The surface that this binder covers on the DUF6673 domain-containing protein from Ruminococcus is built from several helices and an adjoining loop. Aromatic and aliphatic side chains make up much of it, with charged residues alongside. The binder is a 65-residue miniprotein that meets this surface with two helices.

Target sequence: MIQEDLTKWEINGTTLVLDIDDIGDLERYERAFQQMGEAAKQIPKDGTASEITRAYCTTFYSMYDCIFGDGTAEKIHQKKYSAAECETVYASFLAFVSAQRTARDAARAQIARYLPQNRAQRRRQK

Starting binder sequence: NKQVGKEYREAIEIFVKAALKLHAIPTKYVDEFIRLVEEYMKSVREGRYEEAKKIWKKLEEIMAQ

Every structure and binding outcome described here is a computational prediction rather than a measurement. Mutations are always in the binder, and each variant is built from and compared with the current lead, the best design up to that point.

## Variant 1: V4M

V4, early in the binder's first helix, only grazes target I52. With methionine here, predicted affinity increases, and the variant becomes the current lead. M4 packs against target A49 and I52, probably because its longer side chain reaches a hydrophobic patch that valine can hardly touch.

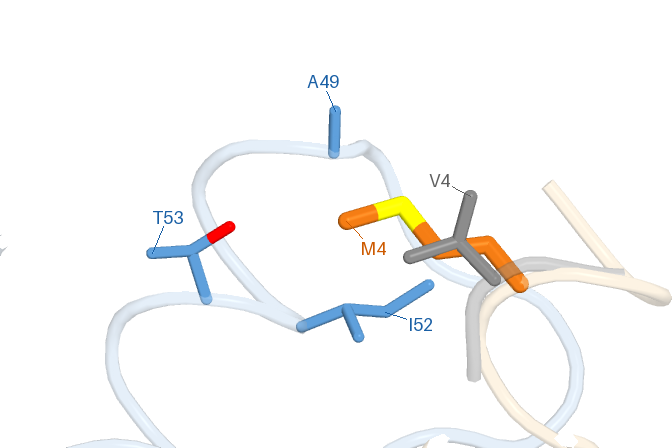
V4M beside target A49, I52 and T53, with the old side chain gray, the new one orange and target residues blue. Dashes in these pictures mark polar contacts in a single prediction; a bond that most other predictions lack is treated as absent in the text.

## Variant 2: Y8F/V16A/H23L

Along helix 1, Y8 rests on target I52 and Y56, V16 meets target F33 and M36, and H23 brushes target R101 and R104. The combination is predicted to boost binding, and all three mutations are kept. F8 and A16 retain their partners, while L23 settles against target I20 and Y29. That new hydrophobic contact is a plausible cause, though no mutation is tested alone.

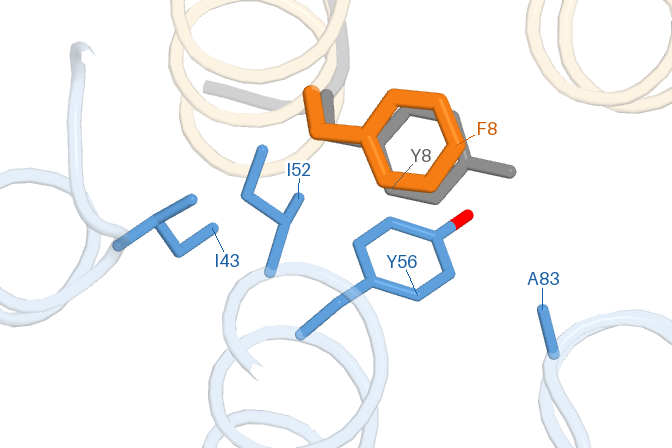
Y8F with target I43, I52, Y56 and A83.

## Variant 3: M41E

M41, in helix 2, lies across target E87, Y90 and A91. Glutamate is computed to be unfavorable, so methionine stays. E41 holds only target A91, and the salt bridge from binder R45 to target E87 disappears. Reduced packing and an acid placed near another acid likely both contribute.

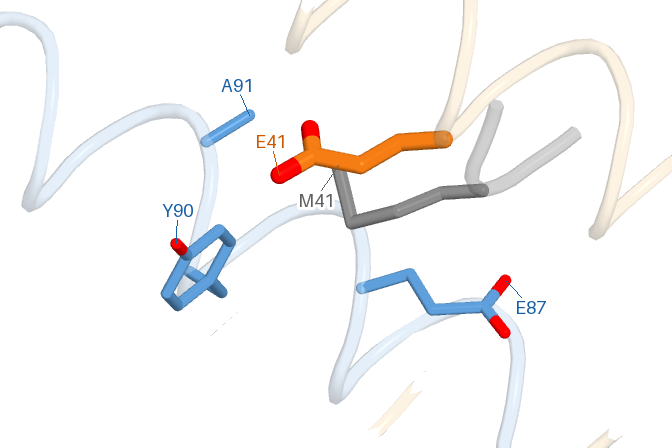
M41E with target E87, Y90 and A91.

## Variant 4: N1Y/L23F/V30G

N1 shares a backbone hydrogen bond with target G47, L23 contacts target I20 and Y29, and V30 in helix 2 leans on target R101. Predicted affinity decreases sharply, and the variant is dropped. F23 touches more of the target, but Y1 loses the hydrogen bond and G30 nearly loses contact. Glycine may also destabilize the helix.

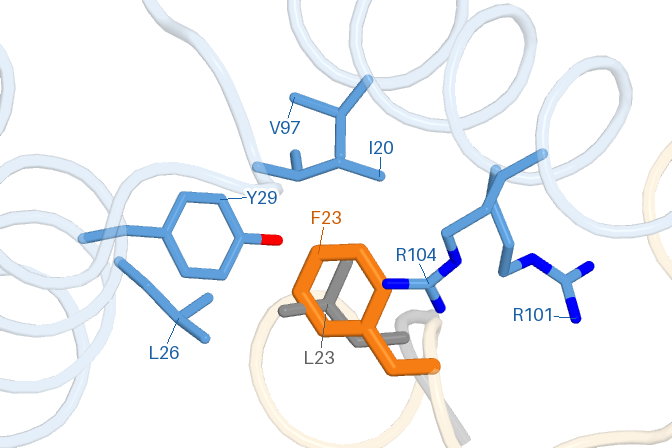
L23F among target I20, L26, Y29, V97, R101 and R104.

## Variant 5: N1I/G5I/V37L

N1 bonds to target G47, G5 in helix 1 skims the target's I43–K45 loop segment and I52, and V37 in helix 2 rests on target L94. These mutations are predicted to diminish binding greatly and are discarded. I5 packs against target K45 and I52, but hydrogen bonds to target G47 and K41 vanish, and L37 hardly meets its partner. Added bulk may push the binder off the loop.

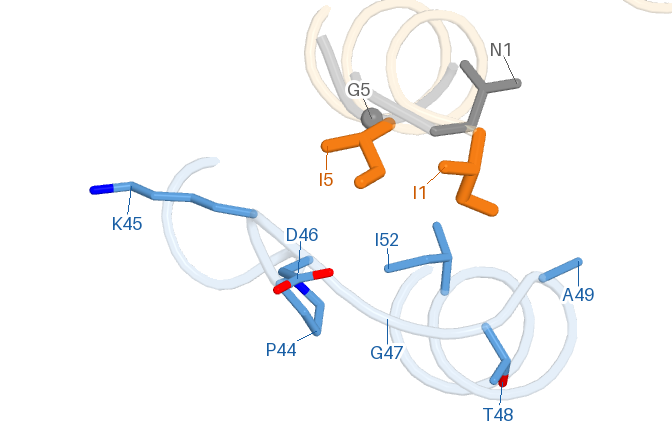
G5I and N1I beside target P44 through A49 and I52.

## Variant 6: A19R/E38W/M41Y

A19, in helix 1, touches target F33 and bonds through its backbone to target Y29. In helix 2, E38 and M41 both contact target A91, with M41 also covering target E87 and Y90. The set is computed to be strongly unfavorable, so the current lead stands. R19 extends among target F33, M63, Y90, F93 and L94, where burying a charge probably costs more than the added contacts repay.

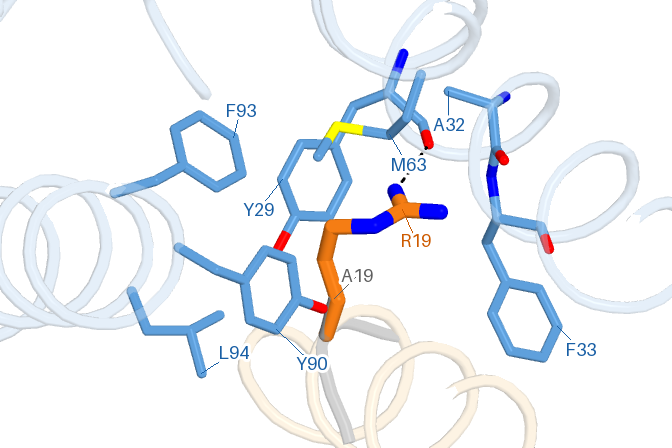
A19R among target Y29, A32, F33, M63, Y90, F93 and L94.

## Variant 7: F8I/L20W/I25E

F8 contacts target I52 and Y56, and L20 in helix 1 contacts target E30 and F33. I25, in the loop between the binder's helices, bonds through its backbone to target R101. A large decrease in predicted affinity rules this variant out. I8 and W20 each gain a neighbor, but E25 loses that bond, and binder R9 loses its bonds to the target backbone. These losses may outweigh the extra packing.

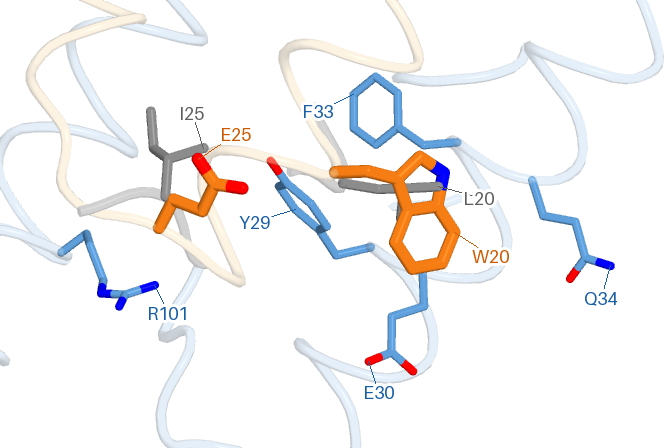
L20W and I25E with target Y29, E30, F33, Q34 and R101.

## Variant 8: F15L

F15, midway along helix 1, sits against target Y56, F60 and Y90. Leucine is computed to be favorable and joins the current lead. L15 gives up target Y56 but keeps the other two contacts and the backbone hydrogen bond to target Y90. The contacts alone do not explain the gain; perhaps leucine fits among the rings with less strain.

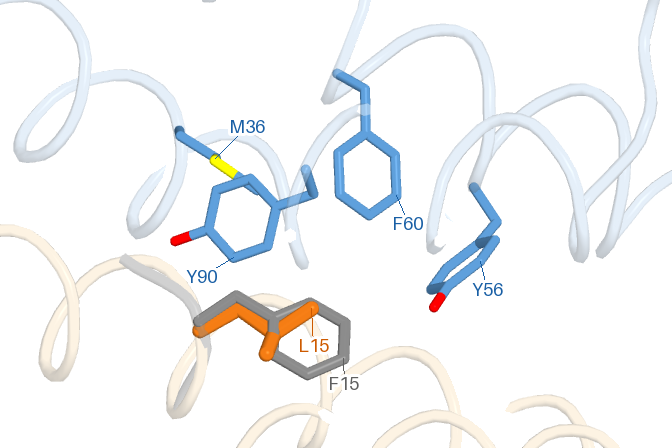
F15L with target M36, Y56, F60 and Y90.

## Variant 9: M4V/G5I/L15Y

M4 covers target A49 and I52, G5 lies close to the target loop, and L15 meets target F60 and Y90. Predicted affinity decreases, and none of the mutations is retained. Y15 keeps leucine's partners, but V4 has no stable contact, and I5 presses on the loop while binder N1 loses its bond there. Reversing the helpful V4M likely accounts for part of the decline.

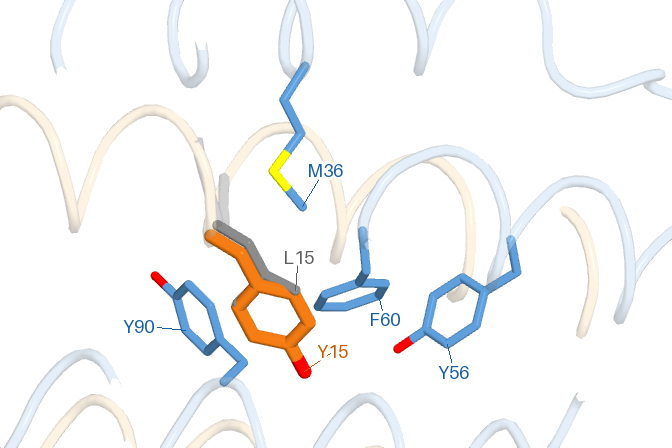
L15Y with target M36, Y56, F60 and Y90.

## Variant 10: L22F

L22, late in helix 1, packs against target L94, V97 and S98, and its backbone bonds to target R101. Predicted affinity is essentially unchanged, so leucine remains. F22 makes the same contacts, suggesting that the site accommodates a ring without rewarding it.

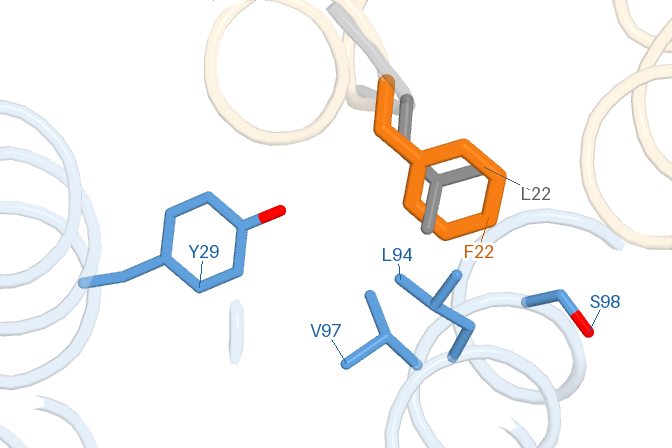
L22F with target Y29, L94, V97 and S98.

## Variant 11: M4I/A19Y/I34R

M4 touches target A49 and I52, A19 faces target Y29 and F33, and I34 in helix 2 contacts target L94. Together the mutations are predicted to diminish binding severely, and they are set aside. I4 loses target A49, R34 adds target A95, and Y19 wedges among the target's aromatic rings. As in variant 6, crowding at binder position 19 is a plausible but unisolated cause.

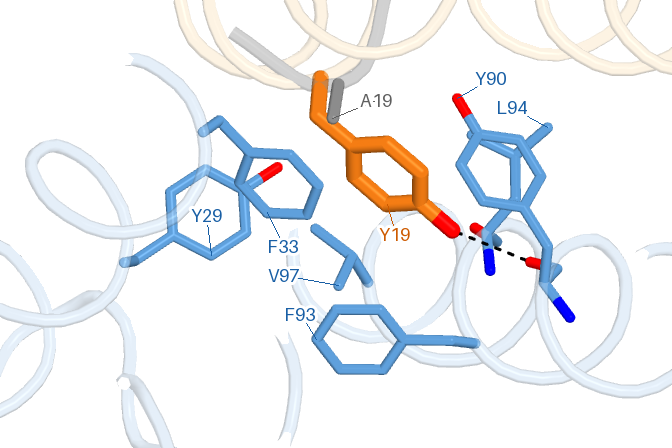
A19Y among target Y29, F33, Y90, F93, L94 and V97.

## Variant 12: F8Y/E10K/T27E

In helix 1, F8 lies on target I43, I52 and Y56, while E10 has no consistent partner. T27, in helix 2, hydrogen-bonds to target R101 and D105. The combination is computed to be about neutral and is not adopted. Y8 keeps the same partners, and K10 remains free. E27 forms a salt bridge with target R101 and a hydrogen bond to target T102, possibly offset by repulsion from target D105.

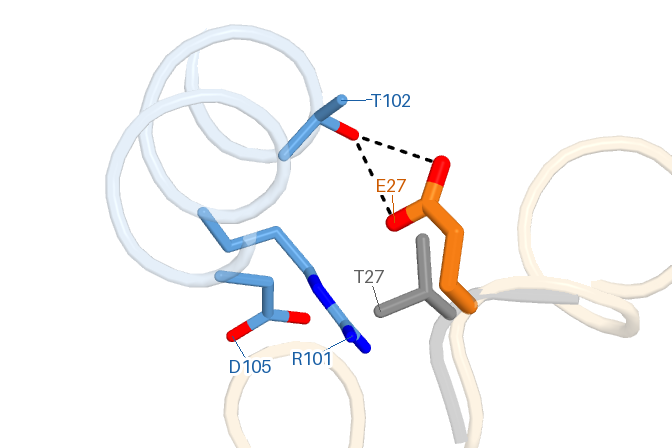
T27E with target R101, T102 and D105.

## Variant 13: K2Q

K2, at the start of helix 1, rests against target D46. Glutamine leaves predicted binding about where it was, and lysine is kept. Q2 makes the same contact, so a positive charge seems unnecessary here.

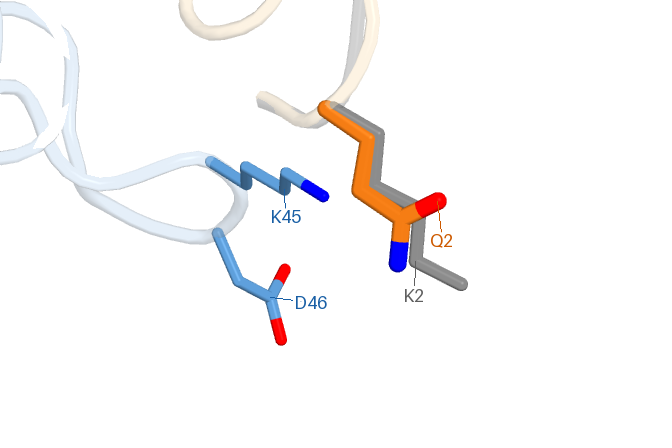
K2Q beside target K45 and D46.

## Variant 14: I12R

I12, in helix 1, nestles among target M36, A40, I43, Y56, T59 and F60. Arginine is predicted to diminish binding, so isoleucine stays. R12 keeps most of these neighbors and hydrogen-bonds to target T59, but one bond probably cannot pay for moving a charge from water into a largely hydrophobic pocket.

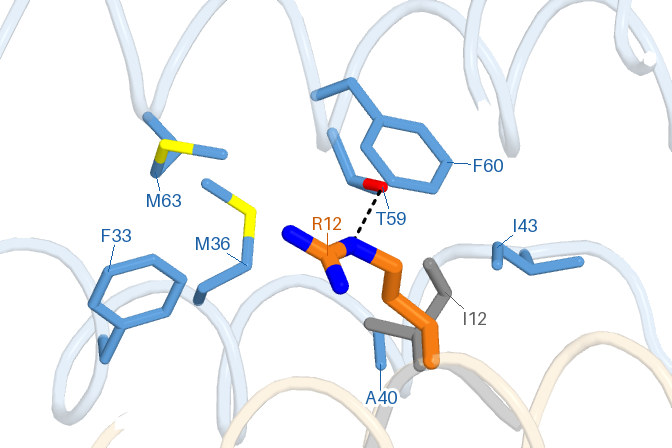
I12R among target F33, M36, A40, I43, T59, F60 and M63.

## Variant 15: I12A/L15F/V37E

I12 fills that same pocket, L15 contacts target F60 and Y90, and V37 contacts target L94. This set is computed to be unfavorable and is dropped. A12 reaches only target A40 and Y56, F15 undoes an earlier beneficial mutation, and E37 puts a charge against target L94. Any of the three could contribute.

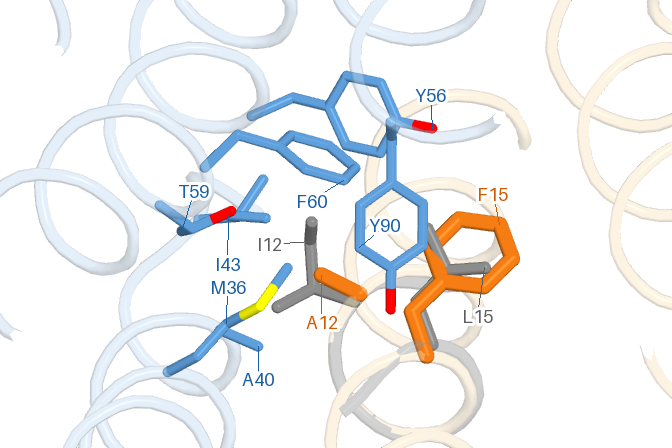
I12A and L15F with target M36, A40, I43, Y56, T59, F60 and Y90.

## Variant 16: P26Y

P26, in the binder's connecting loop, makes glancing contact with target R101. Predicted affinity holds roughly steady, and proline remains. Y26 reaches K126, the last residue of the target sequence, which may be too mobile to offer much stabilization.

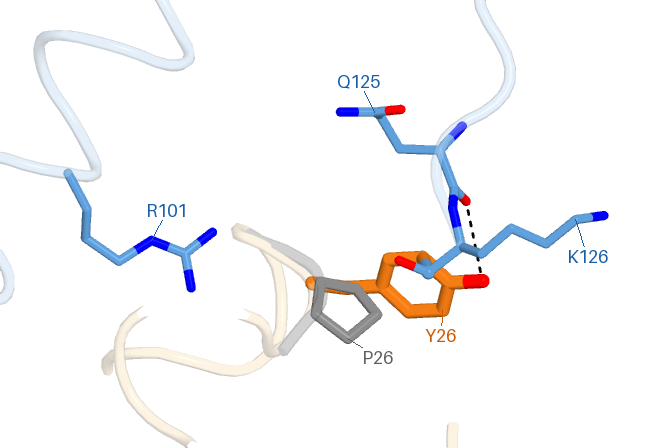
P26Y with target R101, Q125 and K126.

## Variant 17: K2D/R9F/I25W

K2 touches target D46, and I25 bonds to target R101. R9, in helix 1, hydrogen-bonds to the backbone of target K41 and I43 and lies against target K45. Predicted affinity decreases steeply, leaving the current lead in place. W25 preserves its backbone bond, but D2 leaves target D46, and F9 merely packs against target A40 and K41. Losing arginine's hydrogen bonds is a likely contributor.

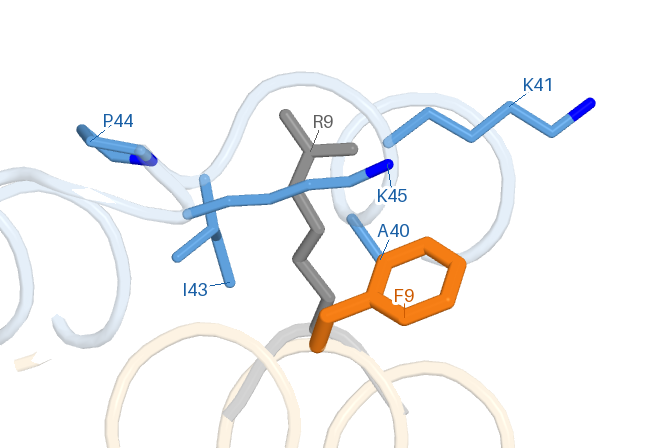
R9F with target A40, K41, I43, P44 and K45.

## Variant 18: L23M

L23 sits against target I20 and Y29. Methionine is predicted to make little difference to binding and is not carried forward. M23 keeps both contacts and adds target V97, while binder V30 loses target R101. Either aliphatic side chain appears to suit this patch.

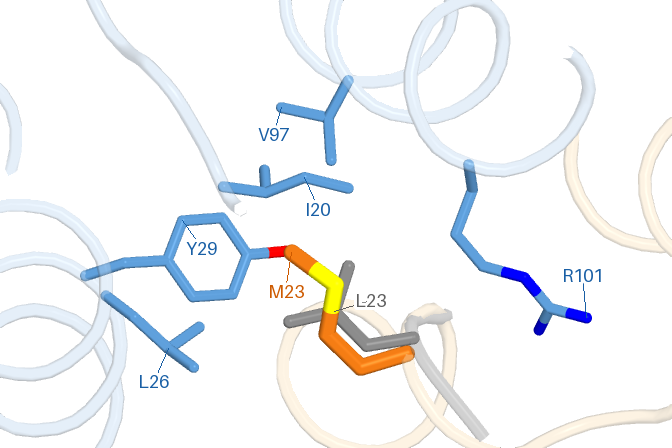
L23M among target I20, L26, Y29, V97 and R101.

## The final design

The best design overall is variant 8, which carries V4M/Y8F/F15L/V16A/H23L. Its predicted affinity is far higher than that of the starting binder, and its interface is modelled with confidence.

Final binder sequence: NKQMGKEFREAIEILAKAALKLLAIPTKYVDEFIRLVEEYMKSVREGRYEEAKKIWKKLEEIMAQ

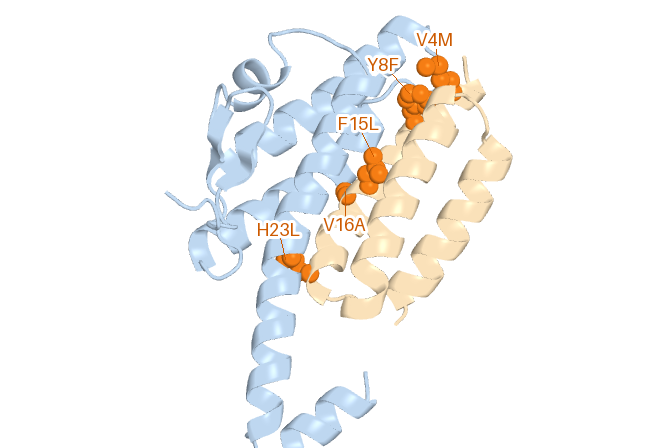
The final complex, with the target pale blue, the binder pale orange and side chains that differ from the start as orange spheres.

## What this target wants from a binder

The predictions favor a well-fitted hydrophobic face on binder helix 1: methionine at 4, isoleucine at 12 and leucine rather than phenylalanine at 15, each supported by a single-mutation comparison. Position 8 appears to accept phenylalanine or tyrosine, 22 leucine or phenylalanine, and 23 leucine or methionine. On helix 2, methionine is favored over glutamate at 41, beside the salt bridge from binder R45 to target E87.

Evidence from combined mutations is less certain, but it favors small residues at binder positions 5 and 19. It also favors preserving the hydrogen bonds from binder N1 and R9 to the target backbone, and from the backbone of binder I25 to target R101.

The predictions argue against charges in the hydrophobic pockets and against bulk added where space looks tight. On this surface, more contacts do not reliably mean higher predicted affinity.